Mutating a nanobody against an SRPBCC domain-containing protein

A loop phenylalanine, flanked by a histidine and a second phenylalanine, stands out at the binding site of this target, an SRPBCC domain-containing protein from Roseobacteraceae. The binder is a nanobody (VHH). Every structure and every change in binding described here comes from computation, not experiment.

Target sequence: MTKPDFAMKIYIRCTQDALWDALSDPDSMAAYHFMCNSVQGEAVEGGTLTWLLPDGNPLLTQRPTSVVPKTRIEATFEPHFFGPDAPASRMAFLIEPQGDMCKLTIEHYDLAKGQDGVAEGWARMASSLKSWLETGTAMKSSM

Starting nanobody: EVQLVESGGGVVQPGGSLRLSCVASRIISPYARMAWYRQTPGNQRDWLATIVSGILTAYADSVKGRFTVSRDNAKNTVYLQMNSLRPEDTALYYCRDESKGYWGQGTLVTVSS

Predicted structure:
């Protein structure tokens, strides 16, 4: 494994099962994502996840390439908000239980020149995910 | 049908700044992917920047650090702030609704001494 182009770690007061369900269930994804309100597909190896904005347009497509239940998801990252020739990148979620918390590591690989804006998206997603798991309330972007 | 109208183009010296506006004739979804492109004679339109919901932005390498895309939902307007302009930035600049495929008519920017 090469070094990621971007990585972040957050700690969430939740069970491993709850975090896993949040990261692998499309209905949960739609509930906490800061912009998207629908996710279609399945978080399984060879599957496809399509993240949809409230007006029905796609924001992002992910294709899971490795799924280790409860611990790790790796996927392609195919955003619809970069230019028409932007190449796909790769990402990983890693879950490590730590007492009454879980450590979530998000790694991003193969970022093309000019794609460093994904960091803001990850920060917003992670903030909303933590709020949703800990309080039941997501941090959605207005409008 | 949505009409997109760009404005703010003009003649500016190298190193100067311009702010382009793109006003839509109808309310644009805050989630619409709005973009700026430019075109020189005889060439394809080159993508410059995209904005989604005022939060997610992306830029072509040729303009990163010099151009900033932004959006004012209350005014139904998308902006392109262009700083440190160079002669090679001379082009017809277009606004596009990427979600629906609509193009504006363009506004001309000329950077010359």
């Amino acid at each position: 494994m090469t070094k990621p182009d971007f990585a972040m770690k957050i700690y969430i007061r939740c069970t491993q099962d709850a975090l896993w369900d949040a990261l692998s269930d499309p209905d949960s994804m739609a509930a906490y994502h800061f912009m998207c309100n629908s996710v279609q597909g399945e978080a399984v190896e060879g599957g496809t996840l399509t993240w949809l904005l409230p007006d029905g347009n796609p924001l992002l497509t992910q294709r899971p390439t490795s799924v280790v239940p409860k611990t790790r998801i790796e996927a392609t990252f195919e955003p619809h908000f970069f230019g028409p020739d932007a190449p796909a990148s790769r990402m990983a979620f890693l879950i490590e239980p730590q007492g009454d918390m879980c450590k979530l590591t998000i790694e991003h690989y193969d970022l093309a020149k000019g794609q460093d804006g994904v960091a803001e998206g990850w920060a917003r997603m992670a903030s909303s995910l933590k709020s949703w798991l800990e309080t039941g309330t997501a941090m959605k972007s207005s409008m | 049908e949505v009409q997109l109208v760009e404005s703010g183009g003009g003649v500016v010296q190298p190193g100067g700044s311009l702010r382009l506006s793109c006003v839509a004739s109808r309310i644009i979804s805050p989630y619409a992917r709005m973009a700026w492109y430019r075109q020189t004679p005889g060439n394809q339109r080159d993508w410059l920047a995209t904005i989604v919901s005022g939060i997610l932005t992306a830029y072509a390498d040729s303009v990163k650090g010099r151009f900033t895309v932004s959006r004012d939902n209350a005014k139904n307007t998308v902006y392109l702030q262009m700083n440190s302009l160079r002669p090679e930035d001379t082009a017809l600049y277009y606004c596009r609704d990427e979600s629906k495929g609509y193009w504006g008519q363009g506004t001309l920017v000329t950077v010359s001494s």

That phenylalanine is the target's Phe81. Numbering runs sequentially along each chain and follows no antibody scheme. Mutations are always in the binder, and each design is built on and compared with the baseline, the best design up to that point.

1. Q: P30I replaces a CDR1 proline resting on the target's Met143, and A58P replaces a CDR2 alanine against the target's Phe82. Is the binder predicted to attach better afterwards?

A: No, it is predicted to attach less well, and the starting design remains the baseline. No reliable binding pose emerges. Removing one proline and adding another may disturb the backbone, but neither mutation can be blamed individually.

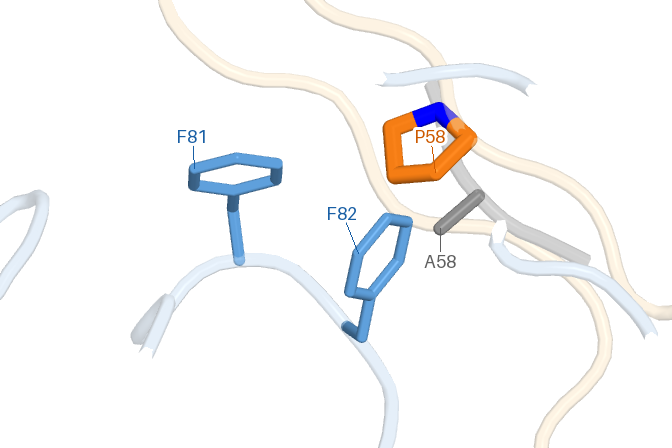
A58P is shown near the target's Phe81 and Phe82, with the old side chain gray, the new one orange and target residues blue. Only one of the repeated predictions is pictured each time, with dashes for its possible hydrogen bonds; only those that persist from model to model count as bonds in the text.

2. Q: In CDR2, Ile55 lies against the target's Arg124, and Leu56 against its Met35, Leu59 and Phe81. Is this binder improved by I55Y and L56F?

A: It appears so in the prediction, and both mutations enter the baseline. Tyr55 packs against the target's Phe34, Met35 and Arg124, and hydrogen-bonds to that arginine. Phe56 keeps the leucine's partners and adds Phe34. The larger rings probably cover this hydrophobic patch more fully, though the credit cannot be divided here. Elsewhere, the binder's Tyr31 gains contact with target Asp55, while its Arg33 loses a hydrogen bond to the backbone of target His80.

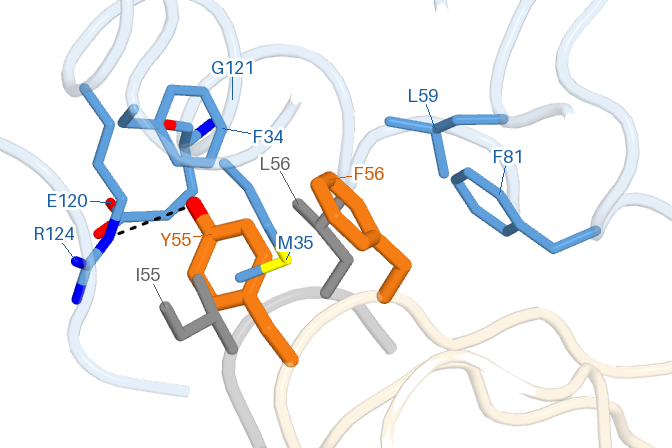
I55Y and L56F are shown with target residues including Phe34, Met35, Leu59, Phe81 and Arg124.

3. Q: Tyr31 in CDR1 touches the target's Met35, Leu53, Pro54, Asp55 and Met143. Compared with the baseline, does the Y31W version have improved predicted binding?

A: No, predicted binding declines sharply, and Tyr31 stays. The model cannot place this binder with confidence. Tryptophan is aromatic too, so the site may need the particular shape of tyrosine.

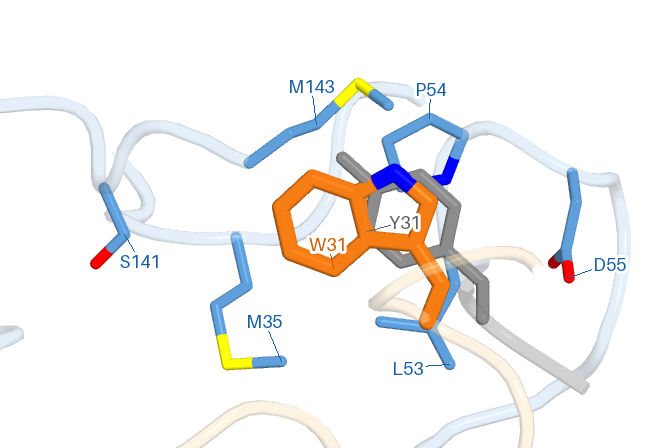
Y31W is shown with target residues including Met35, Leu53, Pro54, Asp55 and Met143.

4. Q: Met34 in the binder's CDR1 has no stable contact with the target. After M34V, is the binder expected to attach better?

A: No, it is expected to attach less well, so Met34 is kept. Valine makes no stable contact either, leaving the loss unexplained by the interface. This position usually faces a nanobody's core, where a shorter side chain might support the loop poorly.

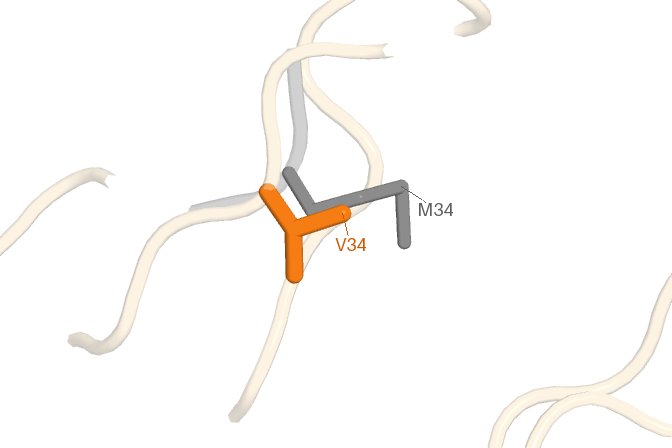
M34V is shown with no target residue near enough to draw.

5. Q: Ser99 in CDR3 hydrogen-bonds to the target's Asn57. Is this binder improved by S99N?

A: By the computation it appears so, and Asn99 joins the baseline. It keeps the hydrogen bond and also packs against Asn57, while the binder's Arg33 regains its bond to the backbone of target His80. The longer amide probably meets its polar partner more closely than serine does.

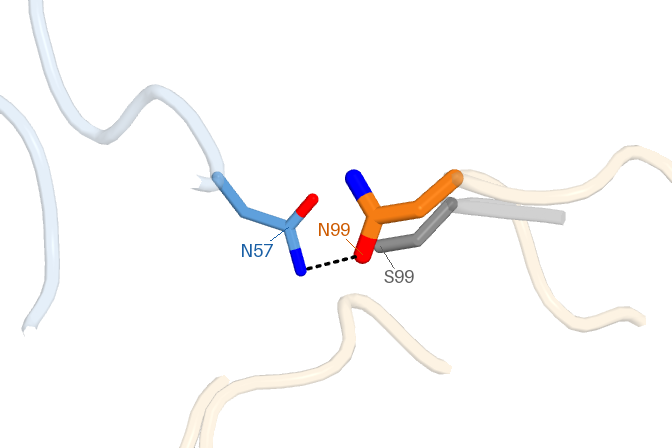
S99N is shown beside the target's Asn57.

6. Q: In CDR2, Thr50 rests on the target's Phe81, and Phe56 on its Phe34, Met35, Leu59 and Phe81. Does the version with T50V and F56L have better modelled binding than the baseline?

A: No, modelled binding falls steeply, and both mutations are dropped. There is no trustworthy pose to inspect. Losing a hydroxyl at 50 or a ring at 56 could matter, and this design cannot separate the two.

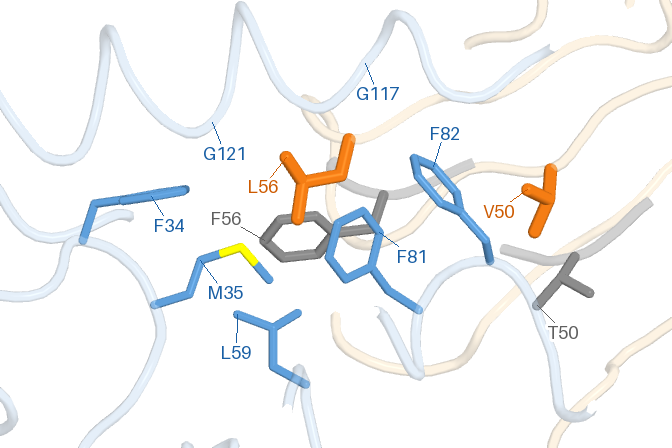
T50V and F56L are shown with target residues including Phe34, Met35, Leu59, Phe81 and Phe82.

7. Q: In CDR1, Ser29 touches and hydrogen-bonds to the target's Asp55. Arg33 lies against the target's His80 and Phe81 and bonds to the His80 backbone. After S29D and R33Y, is the binder predicted to attach better?

A: No, it is predicted to attach far less well, and the baseline stands. The pose is uncertain. Asp29 would put a negative charge beside the target's aspartate, and tyrosine may be unable to reproduce arginine's backbone bond. Either could contribute.

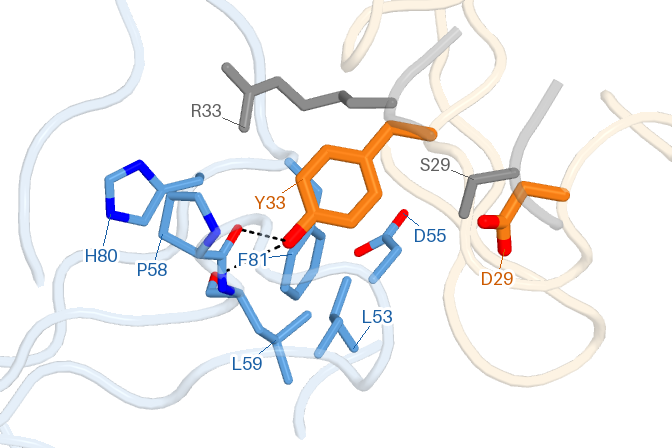
S29D and R33Y are shown with target residues including Asp55, His80 and Phe81.

8. Q: Tyr31 spans the target's Met35, Leu53, Pro54, Asp55 and Met143, while Arg33 meets its His80 and Phe81. Is this binder improved by Y31R and R33Q?

A: It appears not; predicted binding worsens greatly, and neither mutation is kept. No dependable pose is found. A flexible, charged arginine may be a poor substitute for a ring among mostly nonpolar neighbors, and glutamine has less reach than the arginine it replaces. Their separate effects are unknown.

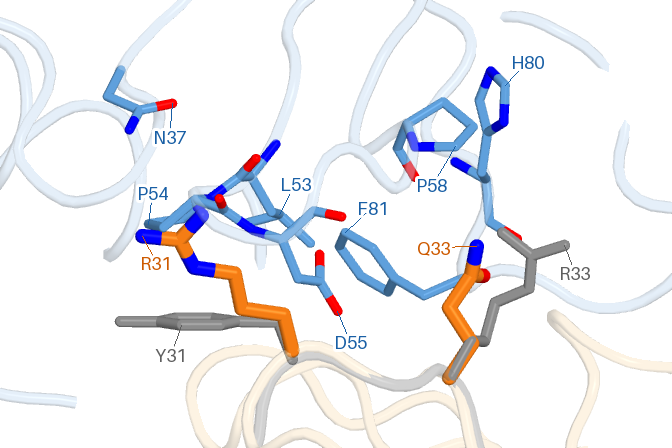
Y31R and R33Q, laid onto the earlier design's pose, are shown with target residues including Leu53, Pro54, Asp55, His80 and Phe81.

9. Q: S29I replaces the serine bonded to the target's Asp55, and R33G removes the side chain lying along its His80 and Phe81. Is computed binding improved over the baseline?

A: No, computed binding declines, so Ser29 and Arg33 remain. Ile29 has no lasting target contact, Gly33 only grazes Phe81, and the binder shifts. Its Tyr31 gains a backbone hydrogen bond to target Asp55 but leaves Met35, and its Tyr55 loses the bond to target Arg124. The original polar pair may help hold the binder in position.

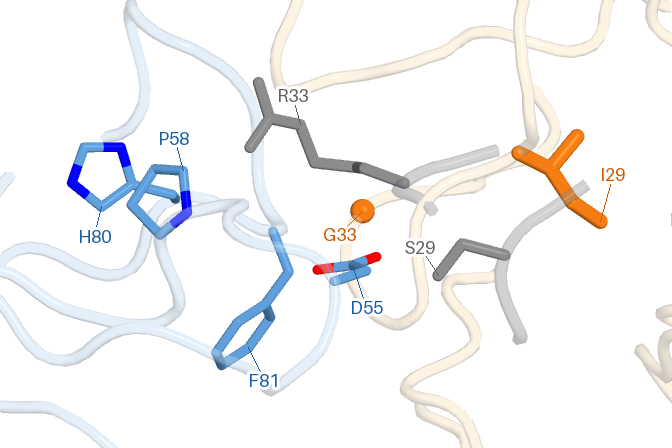
S29I and R33G are shown with the target's Asp55, Pro58, His80 and Phe81.

10. Q: Phe56 sits among the target's Phe34, Met35, Leu59 and Phe81, and its CDR2 neighbor Thr57 only brushes Phe81. After F56L and T57A, is the binder expected to attach better?

A: No, it is expected to attach much less well, and the baseline is unchanged. The model settles on no convincing pose. F56L is shared with design 6, which casts suspicion on it, though both designs carry another mutation.

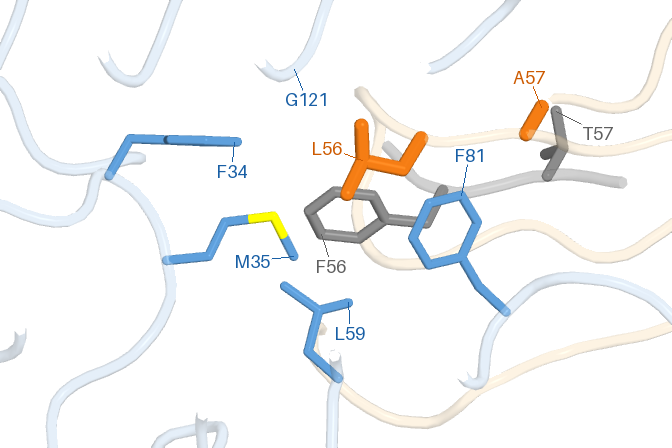
F56L and T57A are shown with target residues including Phe34, Met35, Leu59 and Phe81.

11. Q: Val52 in CDR2 lightly touches the target's Leu53, Leu59 and Phe81, and Asn99 in CDR3 packs against and bonds to its Asn57. Is this binder improved by V52M and N99F?

A: It appears not; modelled binding worsens greatly, and both are discarded. The binder cannot be reliably positioned. Methionine might crowd the interface, and a phenylalanine side chain cannot replace the hydrogen bond to Asn57, but neither explanation is tested alone.

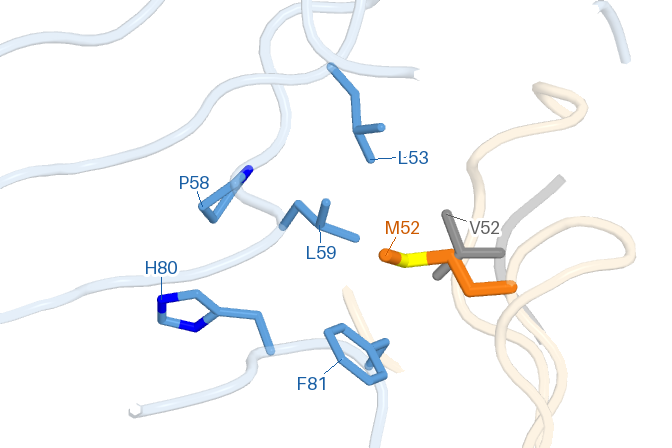
V52M is shown with the target's Leu53, Pro58, Leu59, His80 and Phe81.

12. Q: Thr57 in CDR2 just grazes the target's Phe81, and Glu98 in CDR3 has no consistent target contact. Does the version with T57I and E98D have better predicted binding than the baseline?

A: Yes, predicted binding improves, and both mutations are carried forward. Ile57 still only grazes Phe81, and Asp98 makes no consistent contact. The contacts do not explain the gain, and either mutation or both could be responsible.

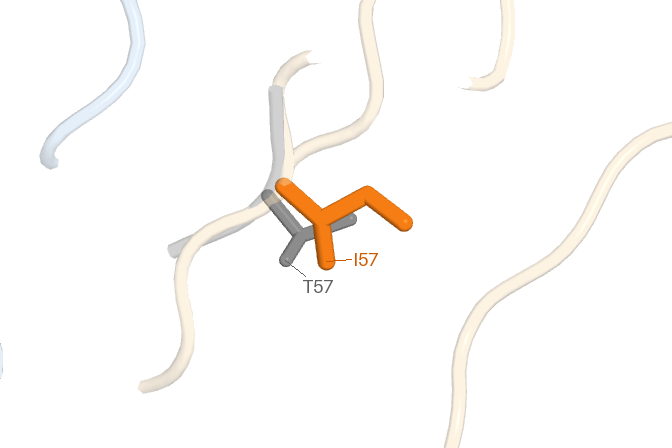
T57I is shown with no target residue close enough to appear.

13. Q: Phe56 contacts the target's Phe34, Met35, Leu59 and Phe81. After F56L alone, is the binder predicted to attach better?

A: No, it is predicted to attach far less well, and Phe56 stays. Leucine still touches Met35, Leu59 and Phe81 but loses Phe34. This isolates the cost of the mutation and agrees with designs 2, 6 and 10. The ring probably fills the patch and reaches Phe34 in a way leucine cannot.

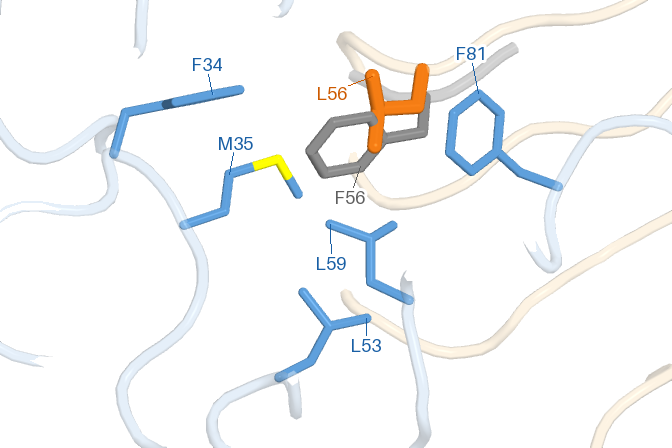
F56L is shown with the target's Phe34, Met35, Leu53, Leu59 and Phe81.

14. Q: Tyr31 touches the target's Met35, Leu53, Pro54, Asp55 and Met143. Tyr55 covers its Phe34, Met35 and Arg124, bonding to the arginine. Is this binder improved by Y31I and Y55T?

A: It appears not; computed binding worsens severely, and both tyrosines are retained. Ile31 loses both target methionines, and Thr55 keeps only its packing against Arg124. The hydrogen bonds from binder Ser29 to target Asp55 and from binder Asn99 to target Asn57 also disappear. The smaller side chains seem to loosen the wider interface, although their shares are unknown.

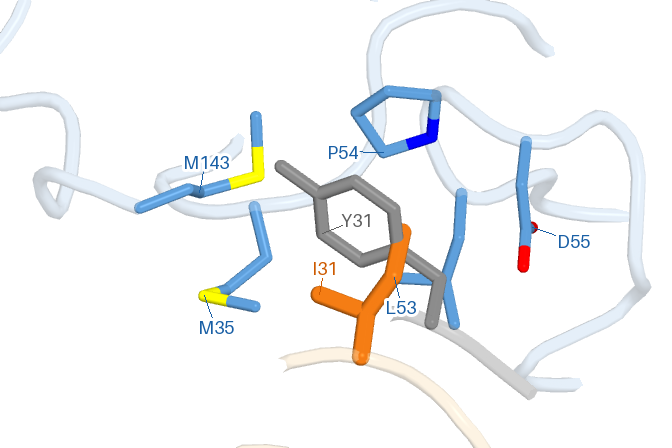
Y31I is shown with the target's Met35, Leu53, Pro54, Asp55 and Met143.

15. Q: Y31V alone replaces the tyrosine lying among the target's Met35, Leu53, Pro54, Asp55 and Met143. Is predicted binding improved over the baseline?

A: No, predicted binding declines, and Tyr31 is kept. Valine holds on to Leu53, Asp55 and Met143 but loses Met35 and Pro54, while the binder's Val52 gains contact with target Phe81. Since both smaller and larger replacements fare worse, tyrosine's shape probably matters more than hydrophobicity or bulk alone.

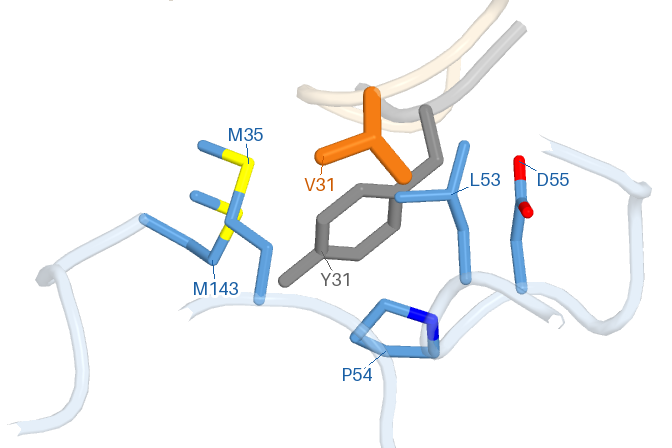
Y31V is shown with the target's Met35, Leu53, Pro54, Asp55 and Met143.

The best overall is design 12, carrying I55Y, L56F, T57I, E98D and S99N. It is predicted to bind far better than the starting nanobody, with moderate confidence in the modelled interface.

Final nanobody: EVQLVESGGGVVQPGGSLRLSCVASRIISPYARMAWYRQTPGNQRDWLATIVSGYFIAYADSVKGRFTVSRDNAKNTVYLQMNSLRPEDTALYYCRDDNKGYWGQGTLVTVSS

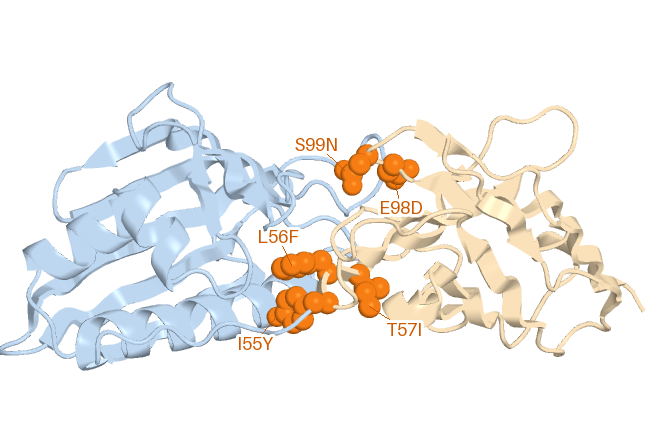
The whole final complex is shown with the target pale blue, the binder pale orange and the side chains that differ from the start as orange spheres.

Against this target, the predictions favor aromatic side chains around Met35. The clearest cases are the binder's Phe56, which also reaches target Phe34, Leu59 and Phe81, and its Tyr31, which extends to target Leu53, Pro54, Asp55 and Met143. Tyr55 appears to suit the target's Phe34 and Arg124, though it is never tested alone.

Around this center, the predictions favor hydrogen-bonding partners: Asn99 for target Asn57 and, on evidence from paired mutations, Ser29 for target Asp55 and Arg33 for the target's His80 backbone. The binder's framework adds contacts that are never varied, with Trp47 against target Phe82, Gly83 and Pro84, and Lys64 in a salt bridge with target Asp116. Ile57 and Asp98 are favored together for no evident reason.

The predictions argue against leucine at binder position 56, larger or smaller substitutes for Tyr31, valine in place of Met34, and stripping away the polar contacts around the aromatic center.